Mutating a helical minibinder against a Deinococcus acyl-CoA thioester hydrolase

The starting design was a helical minibinder of 82 residues, modelled with its second helix lying across the strands and neighbouring loops of an acyl-CoA thioester hydrolase from Deinococcus. All structures and outcomes here were computed, and none was confirmed by experiment.

The target sequence: MSVSIQTTIRVRYAETDMMGVVHHATYPVWFEVGRTDLMRELGLPYTEIEARGYYLMLSGLNVEYRRAARYDDELTVTTQISAIRSRTVTFIYQVLRGEELVATGETRHITTDKQYRPARMPEDVLKALGG

The starting binder: NNLKRRARKQVKRLERLRKRLFKAMKKHGASNKKLQELHFQLFSLSEKLFNVIDDGNTTEEEVKKIEKEVDEFEKELRKFDN

Predicted structure:
Amino acid sequence: MSVSIQTTIRVRYAETDMMGVVHHATYPVWFEVGRTDLMRELGLPYTEIEARGYYLMLSGLNVEYRRAARYDDELTVTTQISAIRSRTVTFIYQVLRGEELVATGETRHITTDKQYRPARMPEDVLKALGG
Amino acid sequence: NNLKRRARKQVKRLERLRKRLFKAMKKHGASNKKLQELHFQLFSLSEKLFNVIDDGNTTEEEVKKIEKEVDEFEKELRKFDN
């Protein structure tokens, strides 16, 4: 069982393409917002992790598109940690319009030091993330 | 465990390749599209290797696939030597 968070997104005109549909490359940006919100809720904002000498570097990304989203839709991005290991963290996402599933996603991350070498985060951080 | 040992060898190899990658980025520019792609691949390969080391729930075929990907990474990076 892991903590999840909901982030509300209202689709902006600039996020749609010439067909009036949210561009598929927008979803990872929304995932980032949700991931940032989740880390903040856990008391581990990215700024604190980075101040302690660590980066969470994106190592993989999957998006499954189910339904189109359009300008002015109100969406909920549900974000949670699905796996935490010594040097990797995986987040999963659902994008909902009401109860309607618009998209799902997954981001995988490797933790590194400031020289981008894989590094184990401190035990207190791993515990807070659910490890 | 033979698979974990092989994965650890590839981690050490990737550390040397990381150093070569950063030298190439300094020489040819960090904005070079190919070098940026290699930088992302470095993180992807590192994740795969540490999942093998931490989890150990992997196969001979998966480790061979990762080893081949590291080979291809080095091949592409070599194009920026000198």
């Amino acid at each position: 069982m892991s903590v999840s968070i909901q982030t509300t997104i209202r689709v902006r005109y600039a996020e749609t393409d010439m067909m009036g549909v949210v561009h598929h490359a927008t979803y990872p940006v929304w995932f980032e917002v949700g991931r940032t919100d989740l880390m903040r809720e856990l008391g581990l904002p990215y700024t604190e992790i980075e101040a302690r000498g660590y980066y969470l570097m994106l190592s993989g990304l999957n998006v499954e598109y189910r339904r189109a989203a359009r300008y002015d839709d109100e969406l909920t991005v549900t974000t949670q940690i699905s796996a935490i290991r010594s040097r990797t963290v995986t987040f999963i996402y659902q994008v909902l319009r009401g109860e309607e599933l618009v998209a799902t996603g997954e981001t995988r991350h490797i933790t590194t030091d400031k020289q981008y070498r894989p590094a184990r985060m401190p035990e207190d951080v791993l515990k807070a993330l659910g490890g | 465990n033979n698979l974990k040992r092989r994965a650890r060898k590839q981690v050490k190899r990737l550390e040397r390749l990381r150093k070569r990658l950063f030298k190439a980025m300094k020489k040819h520019g960090a904005s070079n599209k190919k070098l940026q792609e290699l930088h992302f691949q470095l993180f992807s390969l590192s994740e795969k290797l540490f999942n093998v080391i931490d989890d150990g729930n992997t196969t001979e075929e998966e480790v061979k696939k990762i080893e081949k990907e590291v080979d291809e990474f080095e091949k592409e990076l070599r194009k920026f030597d000198n």

Along that second helix, the binder's Phe43 rested on the target's Met57, Ser59, Ile110 and Tyr116. One turn on, Glu47 reached the target's Ser59 and Arg108, and beyond it Phe50, Asn51, Asp54 and, just past the helix, Asp55 met the target's stretch from Arg85 to Thr88. From the first helix, Glu15, Arg18 and Phe22 touched the target loop carrying Gln115, Tyr116 and Arg117. Each mutant was made from the best design so far, which I will call the incumbent. Mutations always refer to the binder.

1. Compared with the starting design, the F50I mutant showed essentially no change in predicted affinity. Isoleucine lay against the target's Arg87 and Pro118 just as phenylalanine had, which suggested that this spot did not require an aromatic ring. Elsewhere, the binder's Asp54 gained a salt bridge to target Arg87 and its Arg18 reached target Tyr116, while its Asn51 lost a hydrogen bond to target Thr88. The start remained the incumbent.

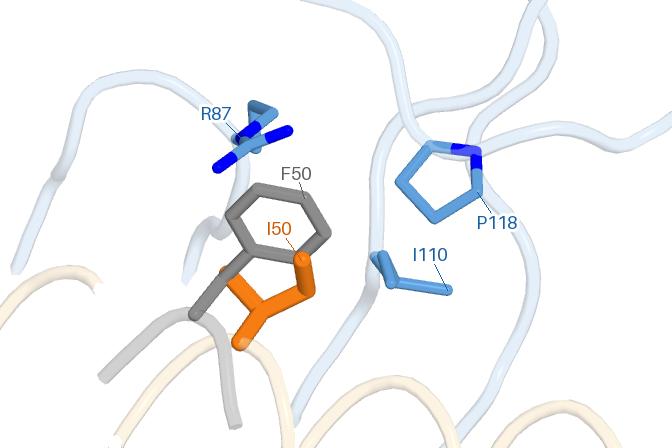
F50I beside target Arg87, Ile110 and Pro118, with the old side chain in gray, the new one in orange and target residues in blue. Only one of the repeated predictions is pictured each time, with dashes for its possible hydrogen bonds; the text follows the consensus of the predictions, so the two can differ.

2. Computed against the incumbent, F50Y came out flat for binding. Tyrosine kept the ring against the target's Arg87 and Pro118, and its added hydroxyl found no partner on the target. Phe50 stayed.

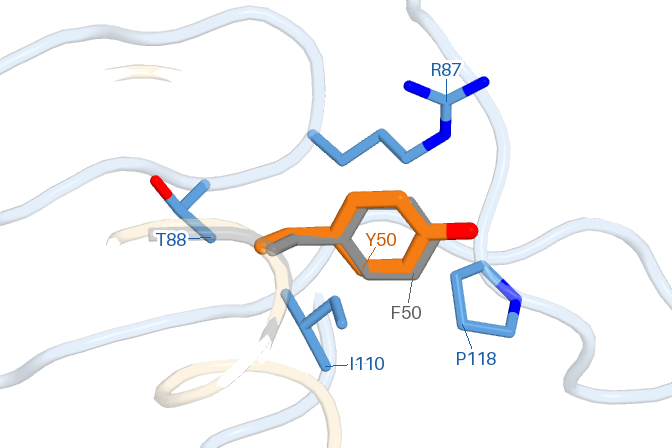
F50Y with target Arg87, Thr88, Ile110 and Pro118.

3. In silico, the affinity of the H39F mutant improved over the incumbent. His39, on the binder's second helix, had only grazed the target's Tyr116, whereas phenylalanine settled against it. The binder's Phe43 also reached target Thr112, although its Asn51 let go of target Thr88. A plausible reading is that this site preferred a nonpolar side chain to the more polar imidazole. H39F was carried forward.

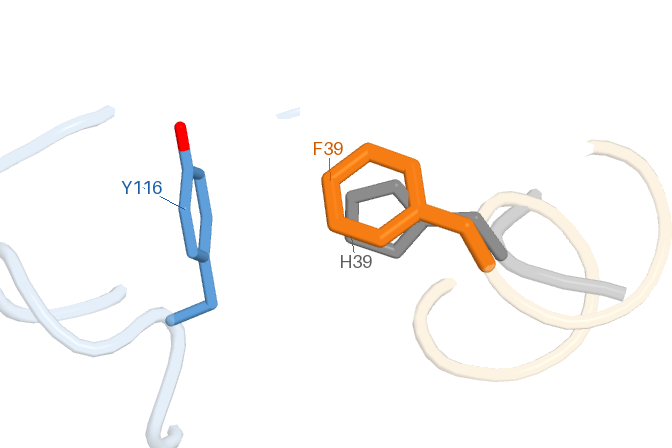
H39F next to target Tyr116.

4. Applied to this new incumbent, E47L was predicted to be severely detrimental to binding. The glutamate had made a hydrogen bond to the target's Ser59 and a salt bridge to its Arg108, and leucine can form neither. That loss may have contributed, but the mutant could not be placed reliably on the target, so there were no new contacts to read. Glu47 was retained.

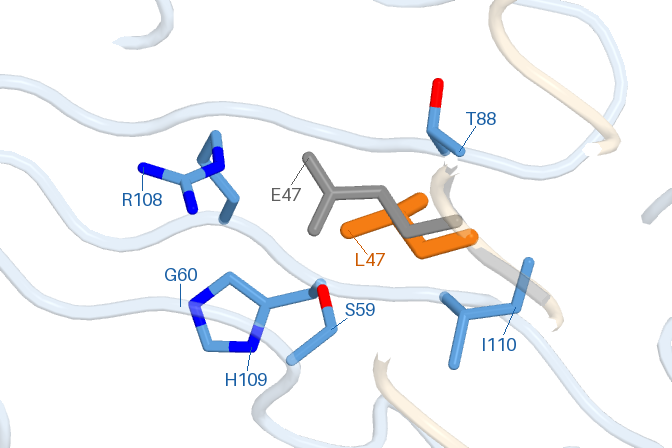
E47L laid onto the earlier design's pose, with target Ser59, Thr88, Arg108 and Ile110.

5. With L42Y, predicted binding improved. Leu42, also on the second helix, had made no lasting contact with the target. The longer tyrosine formed a hydrogen bond to the backbone of target Tyr116, and the bond between binder Asn51 and target Thr88 returned. Extra reach and a polar tip had probably turned an idle position into an attachment to the loop. The incumbent became H39F/L42Y.

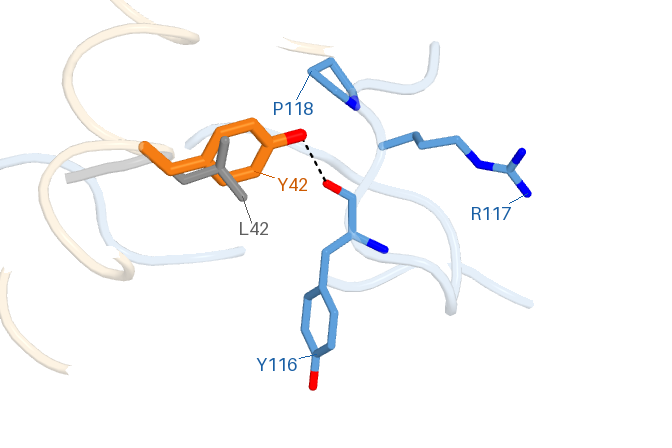
L42Y alongside target Tyr116, Arg117 and Pro118.

6. Relative to the incumbent, the binder carrying E47F showed about the same predicted affinity. The hydrogen bond and salt bridge were gone, but the ring covered the target's Ser59, Thr88 and Arg108 and extended to its His109. A charge was therefore dispensable here, perhaps because a broad aromatic face made up in packing what was lost in polar bonds. The mutation was not kept.

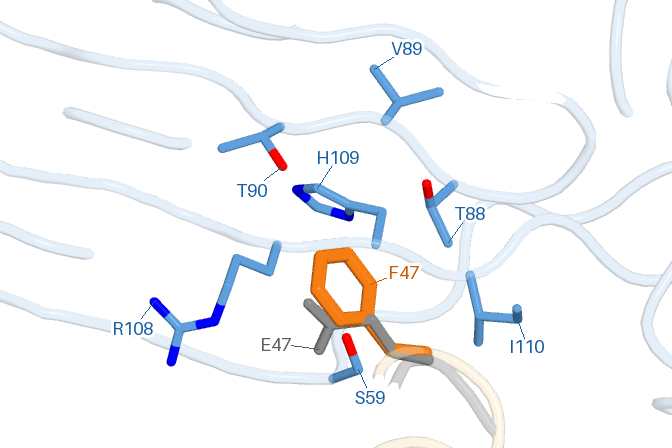
E47F among target residues including Ser59, Thr88, Arg108 and His109.

7. The computed outcome for F39M was level with the incumbent. Methionine held no consistent contact where phenylalanine had met the target's Tyr116, and the binder's Phe43 slipped off target Thr112. The contacts did not explain why this cost so little, though nonpolar character at position 39 may have mattered more than any particular partner. Phe39 stayed.

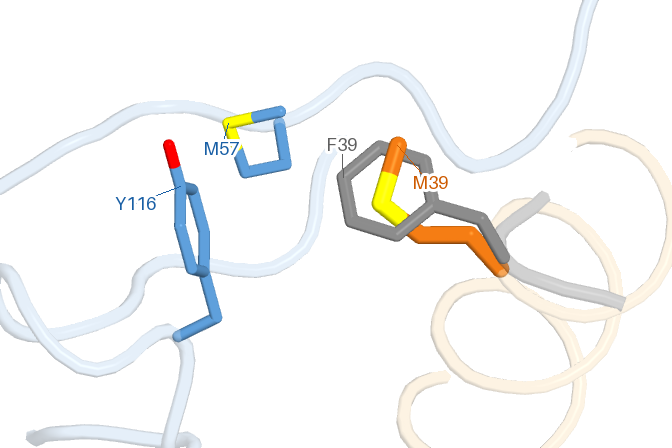
F39M with target Met57 and Tyr116.

8. In silico, the affinity of the R78K mutant was on par with the incumbent. This exchange of one positive side chain for another lay on the binder's third helix, where neither engaged the target. The binder's Tyr42 picked up some packing against target Tyr116, to no evident advantage, and the incumbent stood.

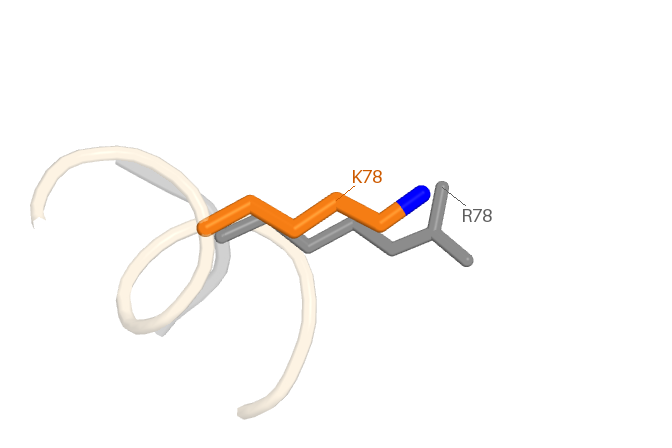
R78K, with no target residue near enough to be drawn.

9. Applied again, now with Tyr42 in place, E47L was predicted to be detrimental to binding. This time the leucine could be seen against the target's Ser59, Thr88 and Arg108, without the glutamate's polar bonds, and binder Asn51 lost its hydrogen bond to target Thr88. My inference is that leucine gave up those bonds while offering too little surface to compensate as phenylalanine had. Glu47 was kept.

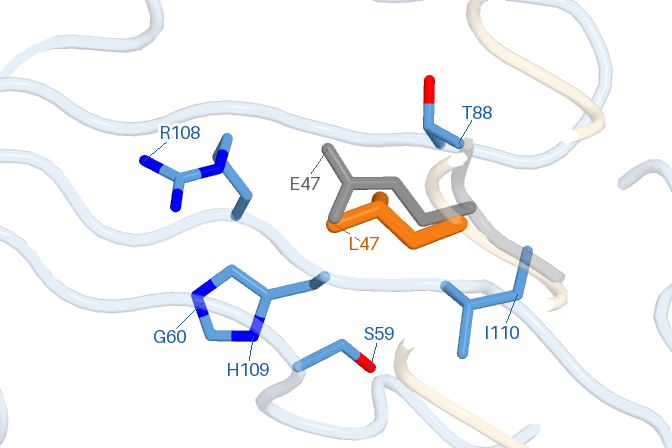
E47L in the Tyr42 background, with target Ser59, Thr88, Arg108 and Ile110.

10. With S46D, modelled binding weakened sharply. The small serine on the second helix had sat against the target's Ile110, and the mutant had no dependable bound arrangement. A carboxylate is costly to strip of water, so pressing one against a hydrocarbon side chain was a likely cause. The mutant was set aside.

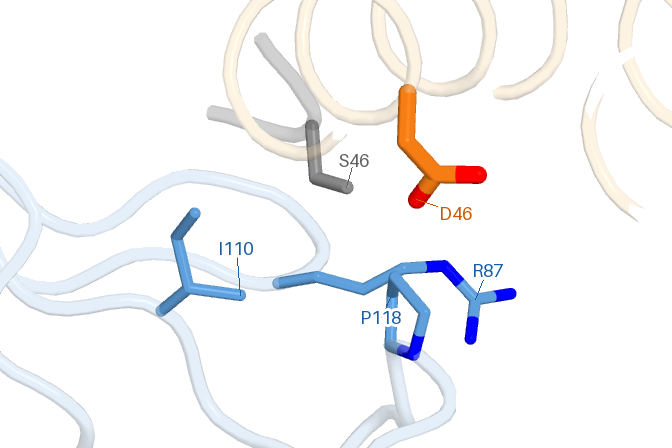
S46D facing target Arg87, Ile110 and Pro118.

11. In comparison to the incumbent, the R18K mutant showed a loss of predicted affinity. Lysine preserved the first helix's hydrogen bond to the backbone of target Gln115, but leaned on target Tyr116 in place of Arg117. Farther off, the binder's Glu47 and Asn51 lost their hold on target Thr88, and its Asp54 lost a backbone hydrogen bond to target Ser86. Arginine seemed to seat the binder better despite the like charge beside it, and it stayed.

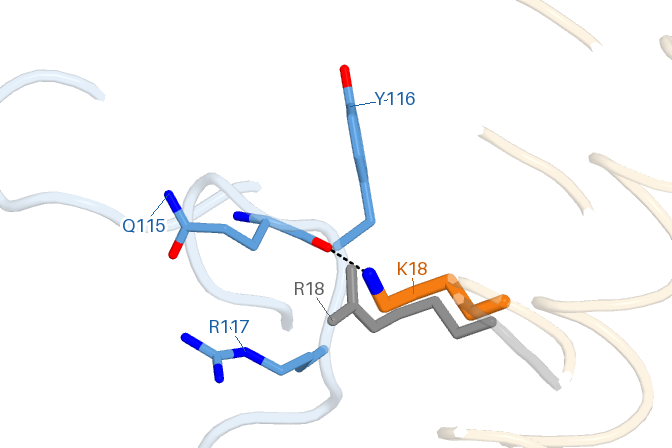
R18K near target Gln115, Tyr116 and Arg117.

12. Computed against the incumbent, the double mutant E47D/F50Y was flat for binding. The shorter aspartate still made the hydrogen bond to target Ser59 and the salt bridge to target Arg108, though it packed less widely, and the bond from binder Asn51 to target Thr88 lapsed. Tyrosine again lay on the target's Arg87 and Pro118. Both mutations apparently preserved enough of the original chemistry, and neither was adopted.

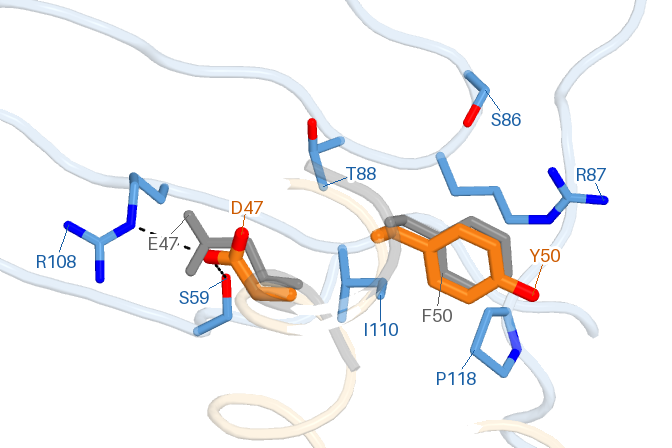
E47D/F50Y with target residues including Ser59, Arg87, Arg108 and Pro118.

13. In silico, the affinity of R18E/F43W fell far below that of the incumbent. No trustworthy placement emerged. One mutation reversed the charge of the residue that had held the backbone of target Gln115, and the other enlarged a ring already surrounded by target Met57, Ser59, Ile110, Thr112 and Tyr116. Either a lost loop contact or crowding could have been responsible, and both mutations were dropped.

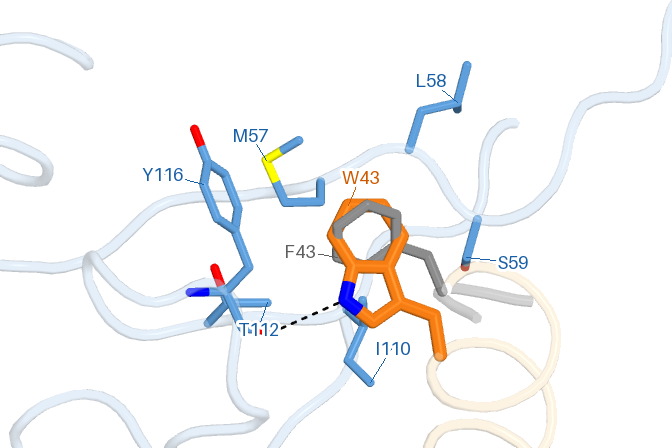
F43W, from R18E/F43W, among target Met57, Leu58, Ser59, Ile110, Thr112 and Tyr116.

14. The pair R18W/F50E was predicted to be strongly detrimental to binding. Tryptophan kept the hydrogen bond to the backbone of target Gln115, and glutamate even added a salt bridge to target Arg87. However, the binder's Phe22 came off target Tyr116, where the tryptophan now rested, and its Glu47 and Asn51 came off target Thr88. The blame could not be divided, but a new salt bridge clearly did not ensure a better prediction. Neither mutation was kept.

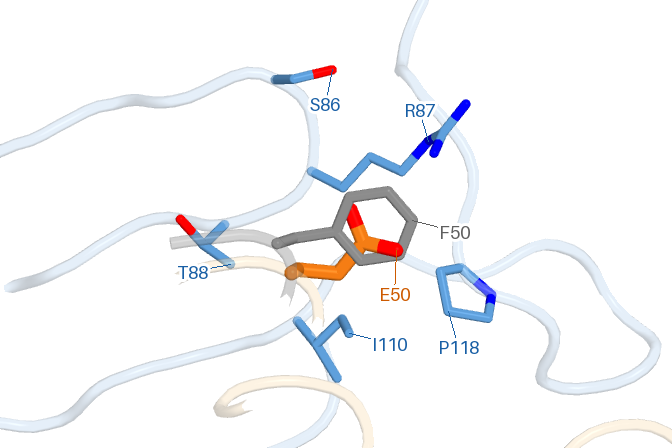
F50E, from R18W/F50E, with target Ser86, Arg87, Thr88, Ile110 and Pro118.

15. With S44D, predicted binding weakened. Ser44, on the binder's second helix, had merely brushed the target's Ser59, and aspartate gained a salt bridge to target Arg108, so the contacts did not account for the decline. Possibly a second acid so near the binder's Glu47, which already paired with that arginine, cost more than it returned. Ser44 stayed.

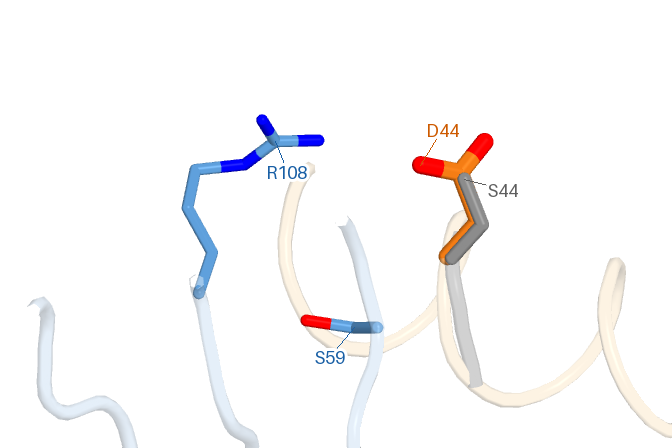
S44D beside target Ser59 and Arg108.

16. Set against the incumbent, the binder carrying F43V/D54W showed a large loss of predicted affinity. It also sat differently. Valine touched only the target's Leu61, while tryptophan lay on target Arg87, Thr88, Ile110 and Pro118. The pair had removed both the central ring and the aspartate's hydrogen bonds to target Ser86, and either change might have let the helix shift. The incumbent was unchanged.

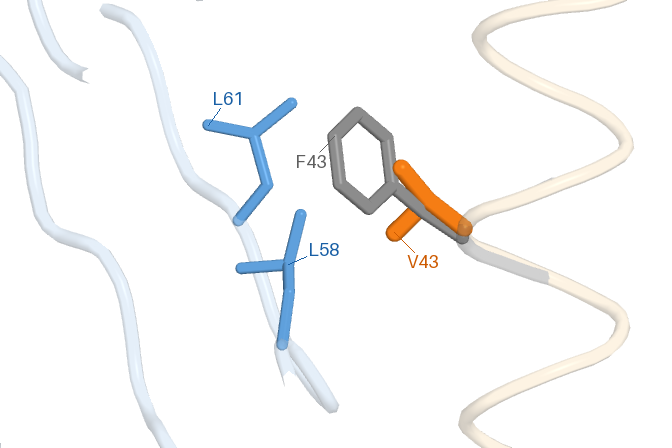
F43V, from F43V/D54W, with the old binder laid onto the new pose near target Leu58 and Leu61.

17. The computed outcome for E15D/S46L was positive for binding. Where serine had touched only the target's Ile110, leucine spanned both Ile110 and Pro118. On the first helix, Glu15 had by now no stable contact, and aspartate just skimmed target Arg117. The binder's Tyr42 also settled onto target Tyr116, while its Glu47 and Asn51 released target Thr88. Better filling of a nonpolar patch was the likelier explanation, although neither mutation was tested alone. Both were carried forward.

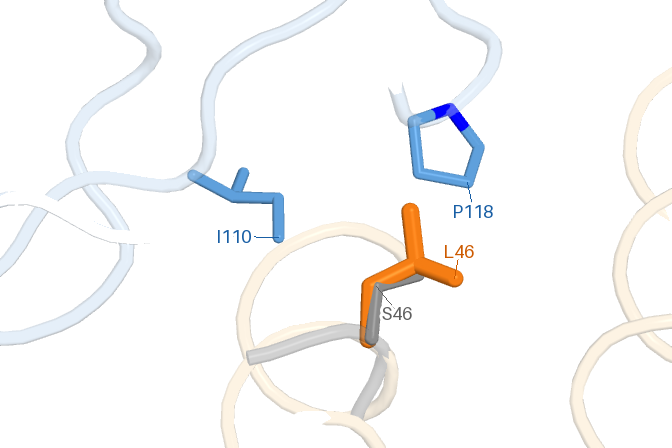
S46L, from E15D/S46L, with target Ile110 and Pro118.

18. In silico, the affinity of the F39D mutant declined steeply from that of the new incumbent. Phe39 had by this stage been resting on the target's Met57, and with aspartate there the binder found no convincing position. This fitted the idea that the site favored nonpolar side chains, with a charge tolerated poorly. Phe39 was retained.

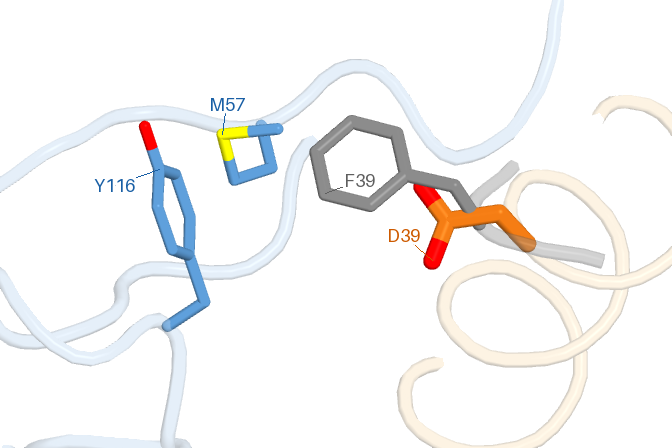
F39D near target Met57 and Tyr116.

The best design overall was therefore E15D/H39F/L42Y/S46L. It was predicted to bind far better than the start, and its interface was modelled with confidence.

Its sequence: NNLKRRARKQVKRLDRLRKRLFKAMKKHGASNKKLQELFFQYFSLLEKLFNVIDDGNTTEEEVKKIEKEVDEFEKELRKFDN

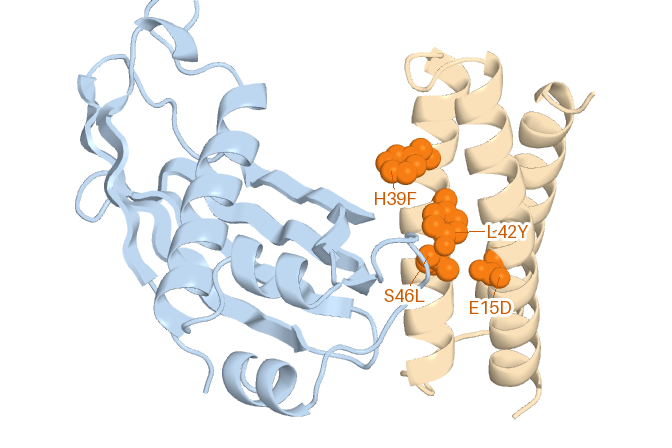
The whole final complex, with the target in pale blue, the binder in pale orange and the side chains of E15D/H39F/L42Y/S46L as orange spheres.

So what did this target want from a binder? The predictions favored a nonpolar stripe along the second helix: Phe39 on target Met57, Phe43 across the strands, Leu46 on target Ile110 and Pro118, and Phe50 on target Arg87 and Pro118. Methionine served about as well at 39, as did isoleucine or tyrosine at 50. Around that stripe, they favored side chains that hydrogen-bonded to the target's loop backbone, with binder Arg18, Tyr42 and Asp54 reaching target Gln115, Tyr116 and Ser86 respectively, and binder Phe22 also resting on Tyr116. Position 47, facing target Ser59 and Arg108, accepted an acid or a phenylalanine ring.

The predictions argued against aspartate at binder positions 39, 44 and 46, leucine at 47 and lysine at 18. They also strongly disfavored R18E/F43W, R18W/F50E and F43V/D54W. Those mutations were seen only in pairs, but they left keeping Arg18, Phe43, Asp54 and an uncharged residue at 50 as the cautious choice.